# Reading a minibinder interface on phosphinothricin acetyltransferase

The surface covered by the binder was a patchwork of loops and short stretches of helix on phosphinothricin acetyltransferase from Weissella soli, mixing acidic, polar and aromatic side chains. An 82-residue minibinder lay across it, making contact through two helices. All structures were models, and every effect on binding was a computed estimate that no experiment has checked.

Target sequence: MTIRLATKADIPVMMDIYNQAVVRQGITADLTPKTLANREAWFAEHENDEQHPLFAYVNEAGMVVGYGYLGSFIDREGYDQVAELSYYFDHAAQGQGYGTKMVDWLINKALDLHYRKLIAIVAAGNVPSGKILSKFEFTLKGLLPEVMYTGAQFVDVEYWYLDISDRIWD

Starting binder sequence: QESDRLWSVADRVEERLRKALREYRRNSAAAGSSGKRRKNRRNFERLARRLEVKLADYARRNGVSPEDYQEALAAVAAVLQE

Predicted structure:
């Protein structure tokens, strides 16, 4: 099992994984599957920004089964101390502890980049993500009722929070 | 005692800032456009600011005197002149 920086060759599989979440509904705010061109543009934003790295999760067979990244929470200078973390896994790869390993990886990378705070934004129906975040001491700090349309209904959006400002290098 | 631990943290901050500065200089020398150079400078400035805030957070959390903190901060800031 290896987590590494994503490459251009990973874009089609990352697009497929993300579009699984889109079609499932209630996981992401996007309603329509993304095109390859859209994902190429998205990848380019991360590729050229060391402050917002994007990682591929590679299984023992050498296949990319998921990805995760640090992004901006709000793109304003006053939020430069904060990163948002996100991750997605192929449906067939879920339930095998990969999400837990990815969150651990992303927290360590956020420490390496000296972020003060981490935020995860989760649709309320995404129970597996809440369980993973709780393992790492994220706490639910906000709930916006019925703000996200899924294509069928409105759902709550949860803001999960972790303070890493007190963690010192070992 | 508390000052000694502050200086240990400041040393780690200096090491990380020197590493970041080397990477910034390398990336800027390799940049093919002014847009790329501006992005590299902005990213370095953000990282440097996070390192300084880390020192400040440590000092506040551990009751370090303002005088000791300012001395440690000045040492860290001196790295930018190298």
């Amino acid at each position: 099992m290896t987590i590494r920086l994503a490459t251009k060759a990973d874009i089609p599989v990352m697009m497929d994984i993300y579009n699984q979440a889109v079609v499932r509904q209630g996981i992401t705010a996007d309603l329509t599957p993304k095109t390859l061109a859209n994902r190429e543009a998205w990848f380019a934003e991360h590729e050229n920004d060391e402050q917002h790295p994007l990682f591929a999760y590679v299984n023992e067979a050498g296949m990319v089964v998921g990805y995760g990244y640090l992004g901006s929470f709000i793109d304003r200078e006053g939020y430069d101390q904060v990163a948002e973390l996100s991750y997605y896994f192929d449906h067939a790869a879920q339930g095998q502890g990969y999400g837990t390993k990815m969150v651990d990886w992303l927290i360590n990378k956020a420490l390496d980049l000296h972020y003060r705070k981490l935020i995860a934004i989760v649709a309320a129906g995404n129970v597996p993500s809440g369980k993973i975040l709780s393992k790492f001491e994220f706490t639910l700090k906000g709930l916006l009722p019925e703000v996200m349309y899924t294509g069928a209904q409105f759902v709550d959006v949860e803001y999960w929070y972790l303070d890493i400002s007190d963690r010192i290098w070992d | 005692q508390e000052s000694d631990r502050l200086w240990s943290v400041a040393d780690r901050v200096e090491e990380r800032l020197r590493k970041a500065l080397r990477e910034y200089r390398r990336n800027s020398a390799a940049a093919g456009s002014s847009g790329k150079r501006r992005k590299n400078r902005r990213n370095f400035e953000r990282l440097a600011r996070r390192l300084e805030v880390k020192l400040a957070d440590y000092a506040r959390r551990n009751g370090v005197s303002p005088e000791d903190y300012q001395e440690a901060l000045a040492a860290v800031a001196a790295v930018l002149q190298e």

Each mutant carried several mutations in the binder and was compared with the parent, meaning the best design up to that point.

## The rim around target His114 and Trp169

The first mutant combined p.Arg12Lys, p.Arg16Tyr and p.Val53Ile. In helix 1, Arg12 had rested against target Trp169 and Arg16 against target His114 and Trp169; in helix 2, Val53 had met target Gln81 and Arg116. When these mutations went into the binder, predicted affinity held about level. Lys12 and Tyr16 kept the old partners, while Ile53 retained only target Arg116, and binder Lys39 and Asn43 shed some contacts. The rim apparently tolerated these alternative ways of covering its rings. The parent stayed.

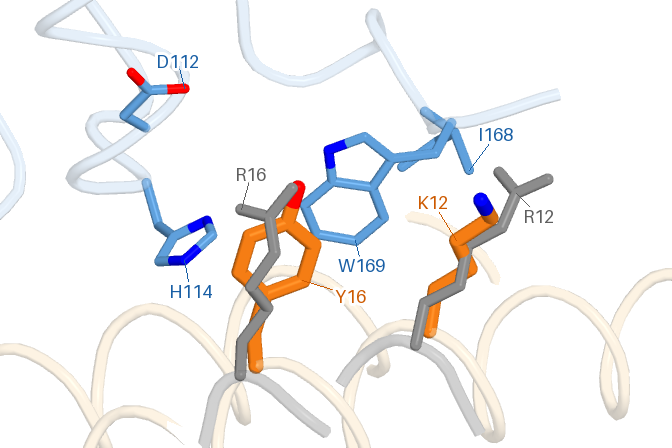
Binder p.Arg16Tyr and p.Arg12Lys near target His114 and Trp169, with old side chains gray, new ones orange and target residues blue. These views use one predicted model apiece and draw its polar contacts as dashes; the discussion ignores those that don't recur across predictions.

## The middle of helix 2

Next came p.Arg49Pro and p.Arg50Gln. Arg49 had formed a salt bridge with target Asp80. Arg50 had hydrogen-bonded to target Gln51 and the backbones of Asp80 and Leu113, while lying against target Gln81, His114 and Tyr115. The substitutions reduced predicted affinity, and the mutant could not be placed reliably on the target. Glutamine probably could not match arginine's reach and hydrogen-bond donors, and proline may also have disrupted the helix.

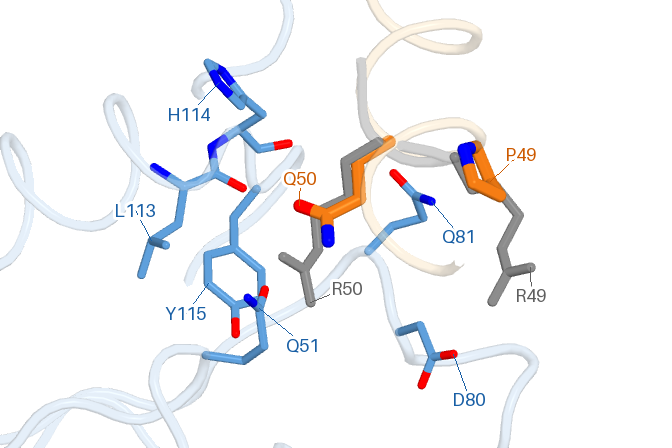
Binder p.Arg50Gln and p.Arg49Pro, overlaid on the parent's pose near target Gln51, Asp80 and Leu113.

A mutant with p.Arg16Ala, p.Arg46Lys and p.Arg50Leu was built from the same parent. It altered the arginine on the rim, the Arg46 salt bridge to target Asp80, and the Arg50 network. It was the weaker predicted binder, with no dependable binding geometry. Lysine preserved a charge, but alanine offered little surface and leucine's side chain could donate no hydrogen bonds, so either could have contributed.

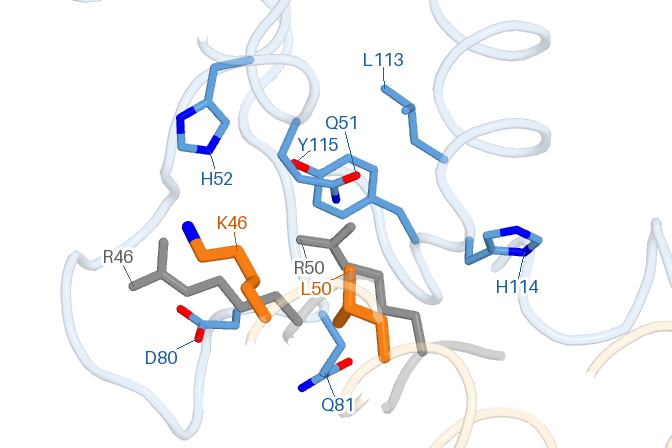
Binder p.Arg50Leu and p.Arg46Lys beside target Gln51, Asp80 and His114.

The mutations p.Asn27Leu, p.Arg49Glu and p.Arg50Ala replaced a helix 1 residue that grazed target Glu50 and both arginines reaching target Asp80 from positions 49 and 50. Against the parent, the predicted advantage went to the parent. The mutant's placement was uncertain. Plausibly, alanine emptied the Arg50 site while glutamate turned attraction to target Asp80 into repulsion.

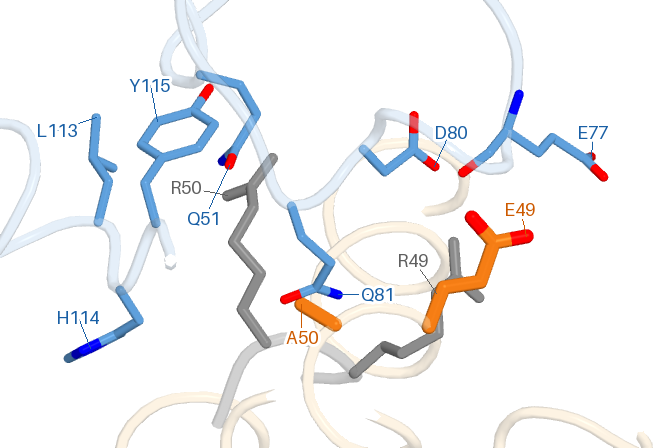
Binder p.Arg50Ala and p.Arg49Glu, superimposed on the parent's pose by target Asp80, Gln81 and Tyr115.

## The two ends of the contact surface

Another mutant joined p.Arg12Lys, p.Lys39Arg and p.Leu51Gly. Arg12 had touched target Trp169, Lys39 had hydrogen-bonded to the backbone of target Asn48, and Leu51 had nestled against target His114 and Trp169. This mutant was flagged as probably looser than the parent, and the model settled on no clear arrangement. Glycine, which removes nonpolar surface and destabilizes helices, was a likelier culprit than the two conservative swaps.

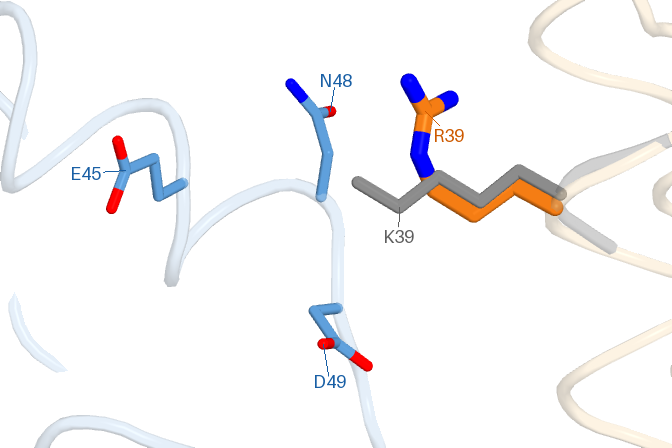
Binder p.Lys39Arg, overlaid on the parent's pose near target Glu45, Asn48 and Asp49.

The pair p.Asn43Asp and p.Asp57Tyr changed a hydrogen bond to target Asp49 and a salt bridge to target Arg116, respectively. With the parent as baseline, it lowered predicted affinity, leaving no trustworthy complex. Aspartate would have brought negative charge to an acidic loop, and tyrosine would have left target Arg116 without its counter-charge; the two effects could not be separated.

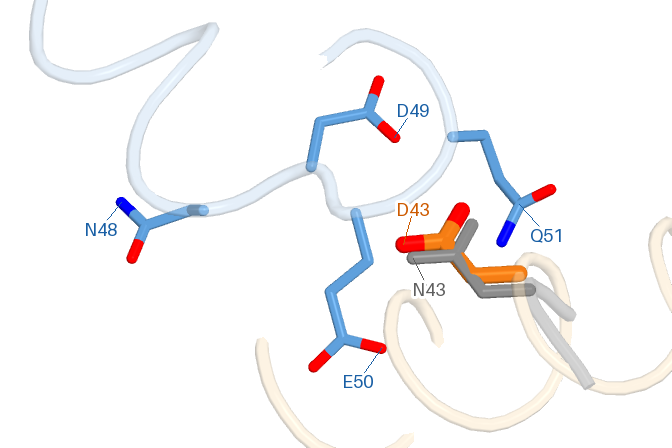
Binder p.Asn43Asp beside target Asn48, Asp49, Glu50 and Gln51.

The set p.Val9Phe, p.Arg12Ile and p.Arg61Met followed. Val9 had brushed target Trp169, Arg12 had leaned on it, and Arg61 had hydrogen-bonded to target Ser165 and touched Asp166. With these in the binder, predicted affinity fell and the docking became unreliable. Methionine could not reproduce arginine's polar contacts, and phenylalanine may have crowded the tryptophan.

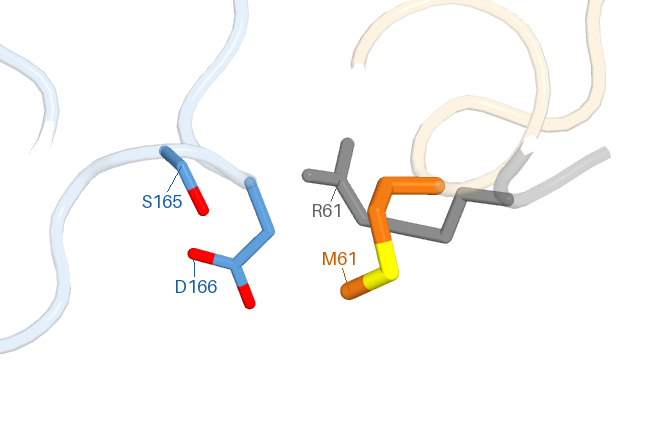
Binder p.Arg61Met, laid over the parent's pose at target Ser165 and Asp166.

In p.Asn43His, p.Tyr58Met and p.Arg61Gln, the outgoing Asn43 had bonded to target Asp49 and Arg61 to target Ser165, whereas Tyr58 had no consistent partner. The substitutions reduced expected affinity and gave no convincing pose. Glutamine remained polar, but may have been a poor stand-in for a longer, positive side chain beside target Asp166.

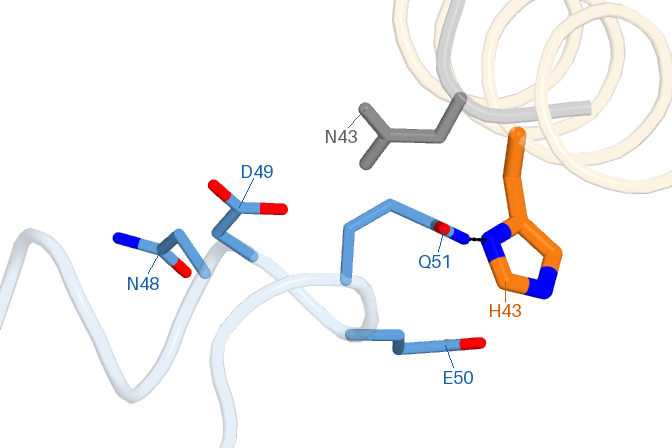
Binder p.Asn43His facing the target loop from Asn48 to Gln51.

The mutant with p.Asn27Leu, p.Lys39Gln and p.Arg61Glu altered light contact with target Glu50, the bond to the target Asn48 backbone, and the bonds to target Ser165. It was modelled as the weaker binder, without a well-defined position. Removing positive charge at both ends and adding glutamate near target Asp166 likely suited this acidic surface poorly.

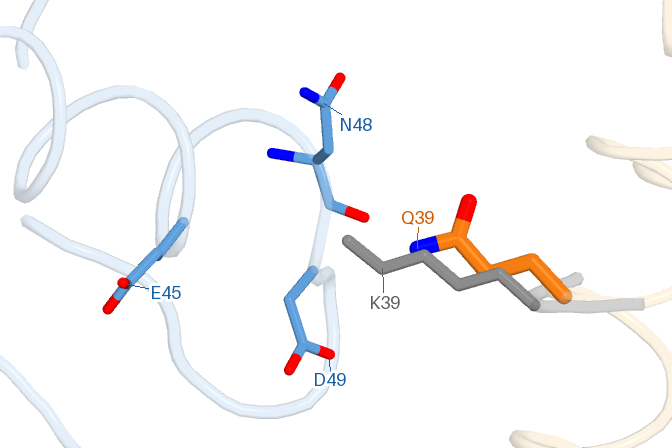
Binder p.Lys39Gln, superimposed on the parent's pose near target Glu45, Asn48 and Asp49.

## Helix 2 along target His114 and Arg116

The mutations p.Arg50Gln, p.Leu51Tyr and p.Asp57Phe replaced the Arg50 network, the leucine against target His114 and Trp169, and the salt bridge to target Arg116. In predicted binding, the advantage lay with the parent, and the mutant found no reliable fit. Aromatic bulk apparently did not compensate for the polar partners given up. Glutamine, leucine and alanine at position 50 had all accompanied losses, though never as lone mutations.

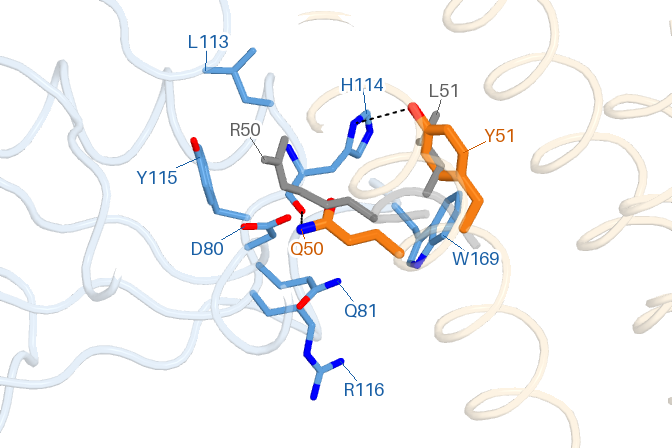
Binder p.Arg50Gln and p.Leu51Tyr among target Asp80, His114, Tyr115 and Trp169.

Then came p.Arg12Lys, p.Arg46Ile and p.Lys54Leu. Arg12 and Lys54 had both touched target Trp169, and Arg46 had paired with target Asp80. This mutant was flagged as probably far tighter, and became the parent. Lys12 kept its contact, Ile46 settled against target Gln51, and Leu54 fitted among target His114, Arg116, Ser165 and Trp169. Binder Arg16 gained contacts with target Leu111 and Ile168, while binder Asn43 shifted from target Asp49 to Glu50.

Leucine plausibly filled the hollow while removing a positive charge near target Arg116, although its contribution was not isolated. The Arg46 salt bridge was evidently dispensable in this combination.

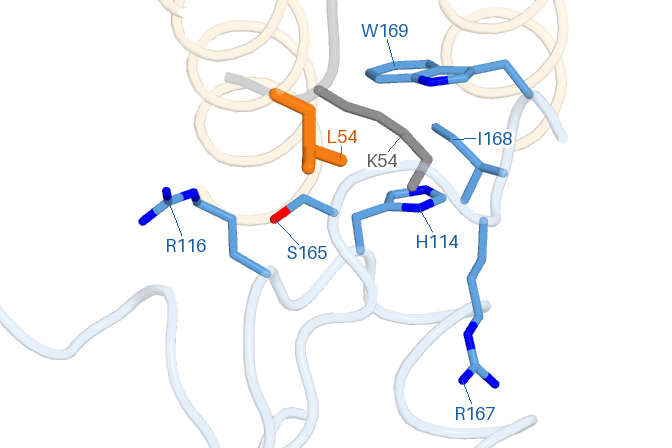
Binder p.Lys54Leu amid target His114, Arg116, Ser165 and Trp169.

## The polar flanks

The new parent received p.Asn43Tyr and p.Arg61Tyr. Here Asn43 had hydrogen-bonded to target Glu50 and Gln51, and Arg61 had formed a salt bridge with target Asp166. Relative to that baseline, the pair sharply lowered predicted affinity. Tyr43 touched the same residues without hydrogen bonding, and Tyr61 lay against target Trp169 instead. Despite some new contacts elsewhere, binder Val13 lost target Trp169 and binder Leu47 lost target His114. Ring packing seemed a poor exchange for matched polar interactions.

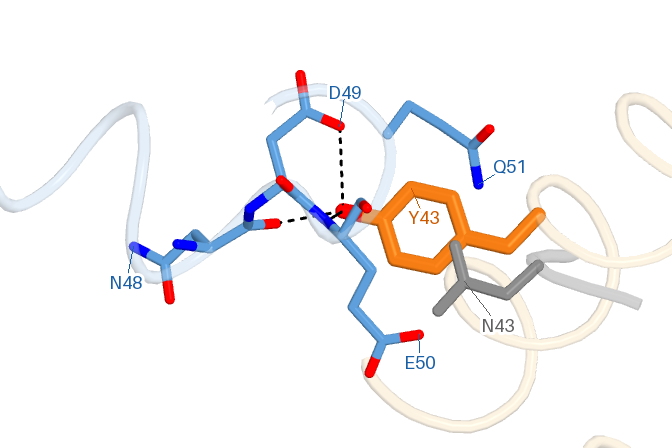
Binder p.Asn43Tyr next to target Asp49, Glu50 and Gln51.

## Around target Trp169, His114 and Asp112

The next pair was p.Leu55Phe and p.Tyr58Trp, in helix 2. Leu55 had no steady partner, while Tyr58 now rested on target Trp169. When these went into the binder, predicted affinity rose, and both were carried forward. Trp58 kept the contact and Phe55 only skimmed that ring. Binder Arg16 and Lys19 gained salt bridges to target Asp112, and binder Leu47 traded packing on target His114 for a backbone hydrogen bond. The larger aromatics may have covered the tryptophan better or subtly reseated the helices.

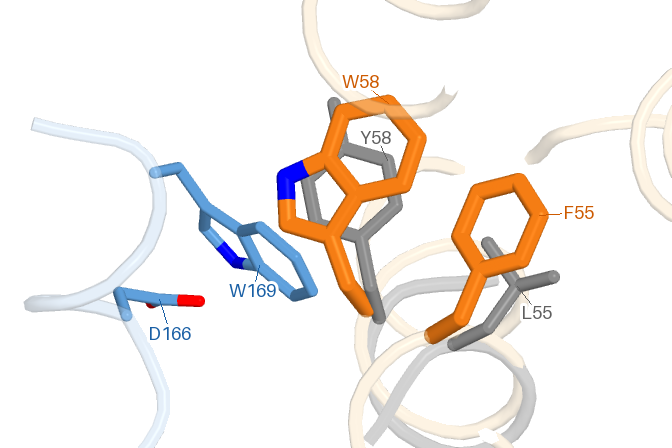
Binder p.Tyr58Trp and p.Leu55Phe near target Asp166 and Trp169.

The mutations p.Arg16Glu and p.Leu54Gln replaced the arginine that paired with target Asp112 and touched His114 and Ile168, and the leucine in the hollow by target Trp169. The substitutions greatly reduced predicted affinity. Glu16 retained only target His114, and the Lys19 salt bridge of the binder vanished too. Gln54 hydrogen-bonded to the target His114 backbone and still touched target Arg116 and Trp169. Repulsion from target Asp112 and a polar group in a site suited to leucine were both plausible costs.

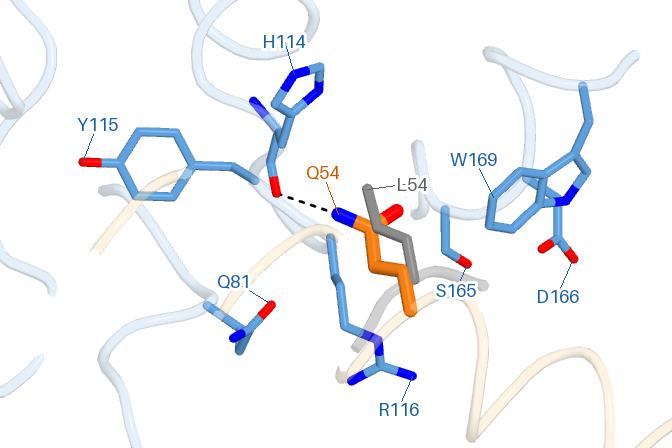
Binder p.Leu54Gln surrounded by target His114, Arg116, Ser165 and Trp169.

A mutant with p.Arg16His, p.Ala20Asp and p.Asn27Lys was built from the same parent. Arg16 had held its salt bridge to target Asp112, while Ala20 and Asn27 had no persistent contacts. It was the stronger predicted binder and became the parent. His16 gave up the salt bridge but stayed against target His114 and Ile168. Asp20 hydrogen-bonded to target His114, Lys27 paired with target Glu50, and binder Leu47 returned to packing on target His114. Recruiting two idle helix 1 positions probably outweighed the lost charge pair.

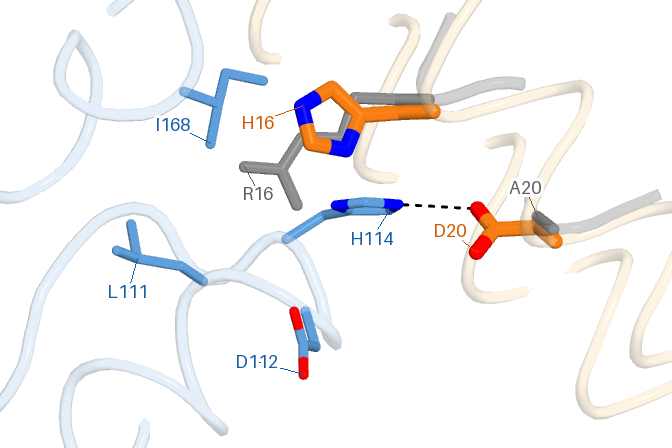
Binder p.Arg16His and p.Ala20Asp beside target Asp112, His114 and Ile168.

The set p.His16Trp, p.Lys39Leu and p.Trp58Ile changed the residue against target His114 and Ile168, the donor to the target Asn48 backbone, and the ring on target Trp169. The prediction favored the parent by a wide margin, and the mutant had no credible placement. A lost hydrogen bond, reduced aromatic cover or crowding at position 16 could each have mattered, though tyrosine had been tolerated there in the starting design.

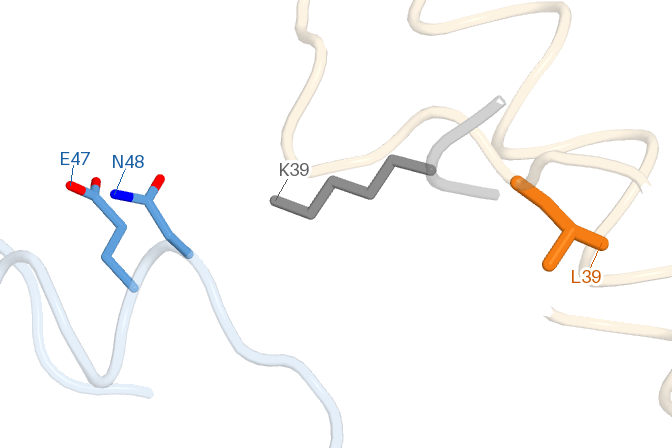
Binder p.Lys39Leu, overlaid on the parent's pose near target Glu47 and Asn48.

## What this surface asks of a binder

The best design carried p.Arg12Lys, p.Arg16His, p.Ala20Asp, p.Asn27Lys, p.Arg46Ile, p.Lys54Leu, p.Leu55Phe and p.Tyr58Trp. It was predicted to bind far better than the start, with a confidently modelled interface.

Final binder sequence: QESDRLWSVADKVEEHLRKDLREYRRKSAAAGSSGKRRKNRRNFEILARRLEVLFADWARRNGVSPEDYQEALAAVAAVLQE

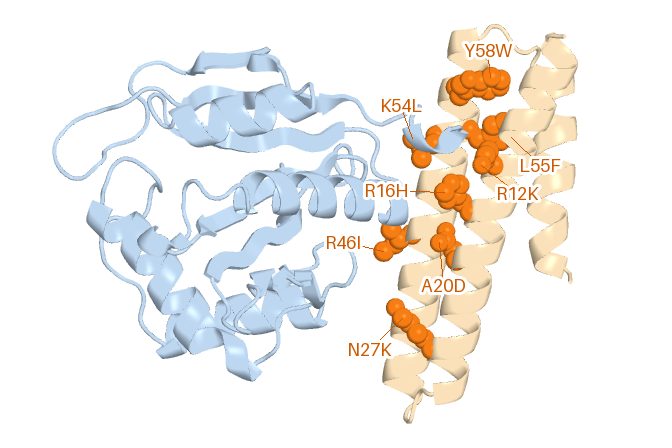
The final complex, with the target pale blue, the binder pale orange and side chains that differ from the start as orange spheres.

Since mutations always came in groups, the preferences at single positions remained inferences. The predictions favored nonpolar cover over target Leu113, His114 and Trp169, supplied by binder Val9, Val13, Leu47, Leu51, Leu54 and Trp58, with Lys12 and His16 at the rim. Beside this, they favored arginine at binder position 50, donating hydrogen bonds to target side chains and backbone.

Around the edges, they favored complementary polar groups: binder Lys19, Lys27 and Arg61 opposite target Asp112, Glu50 and Asp166; binder Asp57 opposite target Arg116; and hydrogen bonds from binder Asp20, Lys39 and Asn43. They disfavored combinations that removed binder Arg50, put acidic residues opposite target carboxylates, placed proline or glycine in helix 2, made position 54 polar, or exchanged the polar side chains at positions 43, 57 and 61 for aromatic bulk.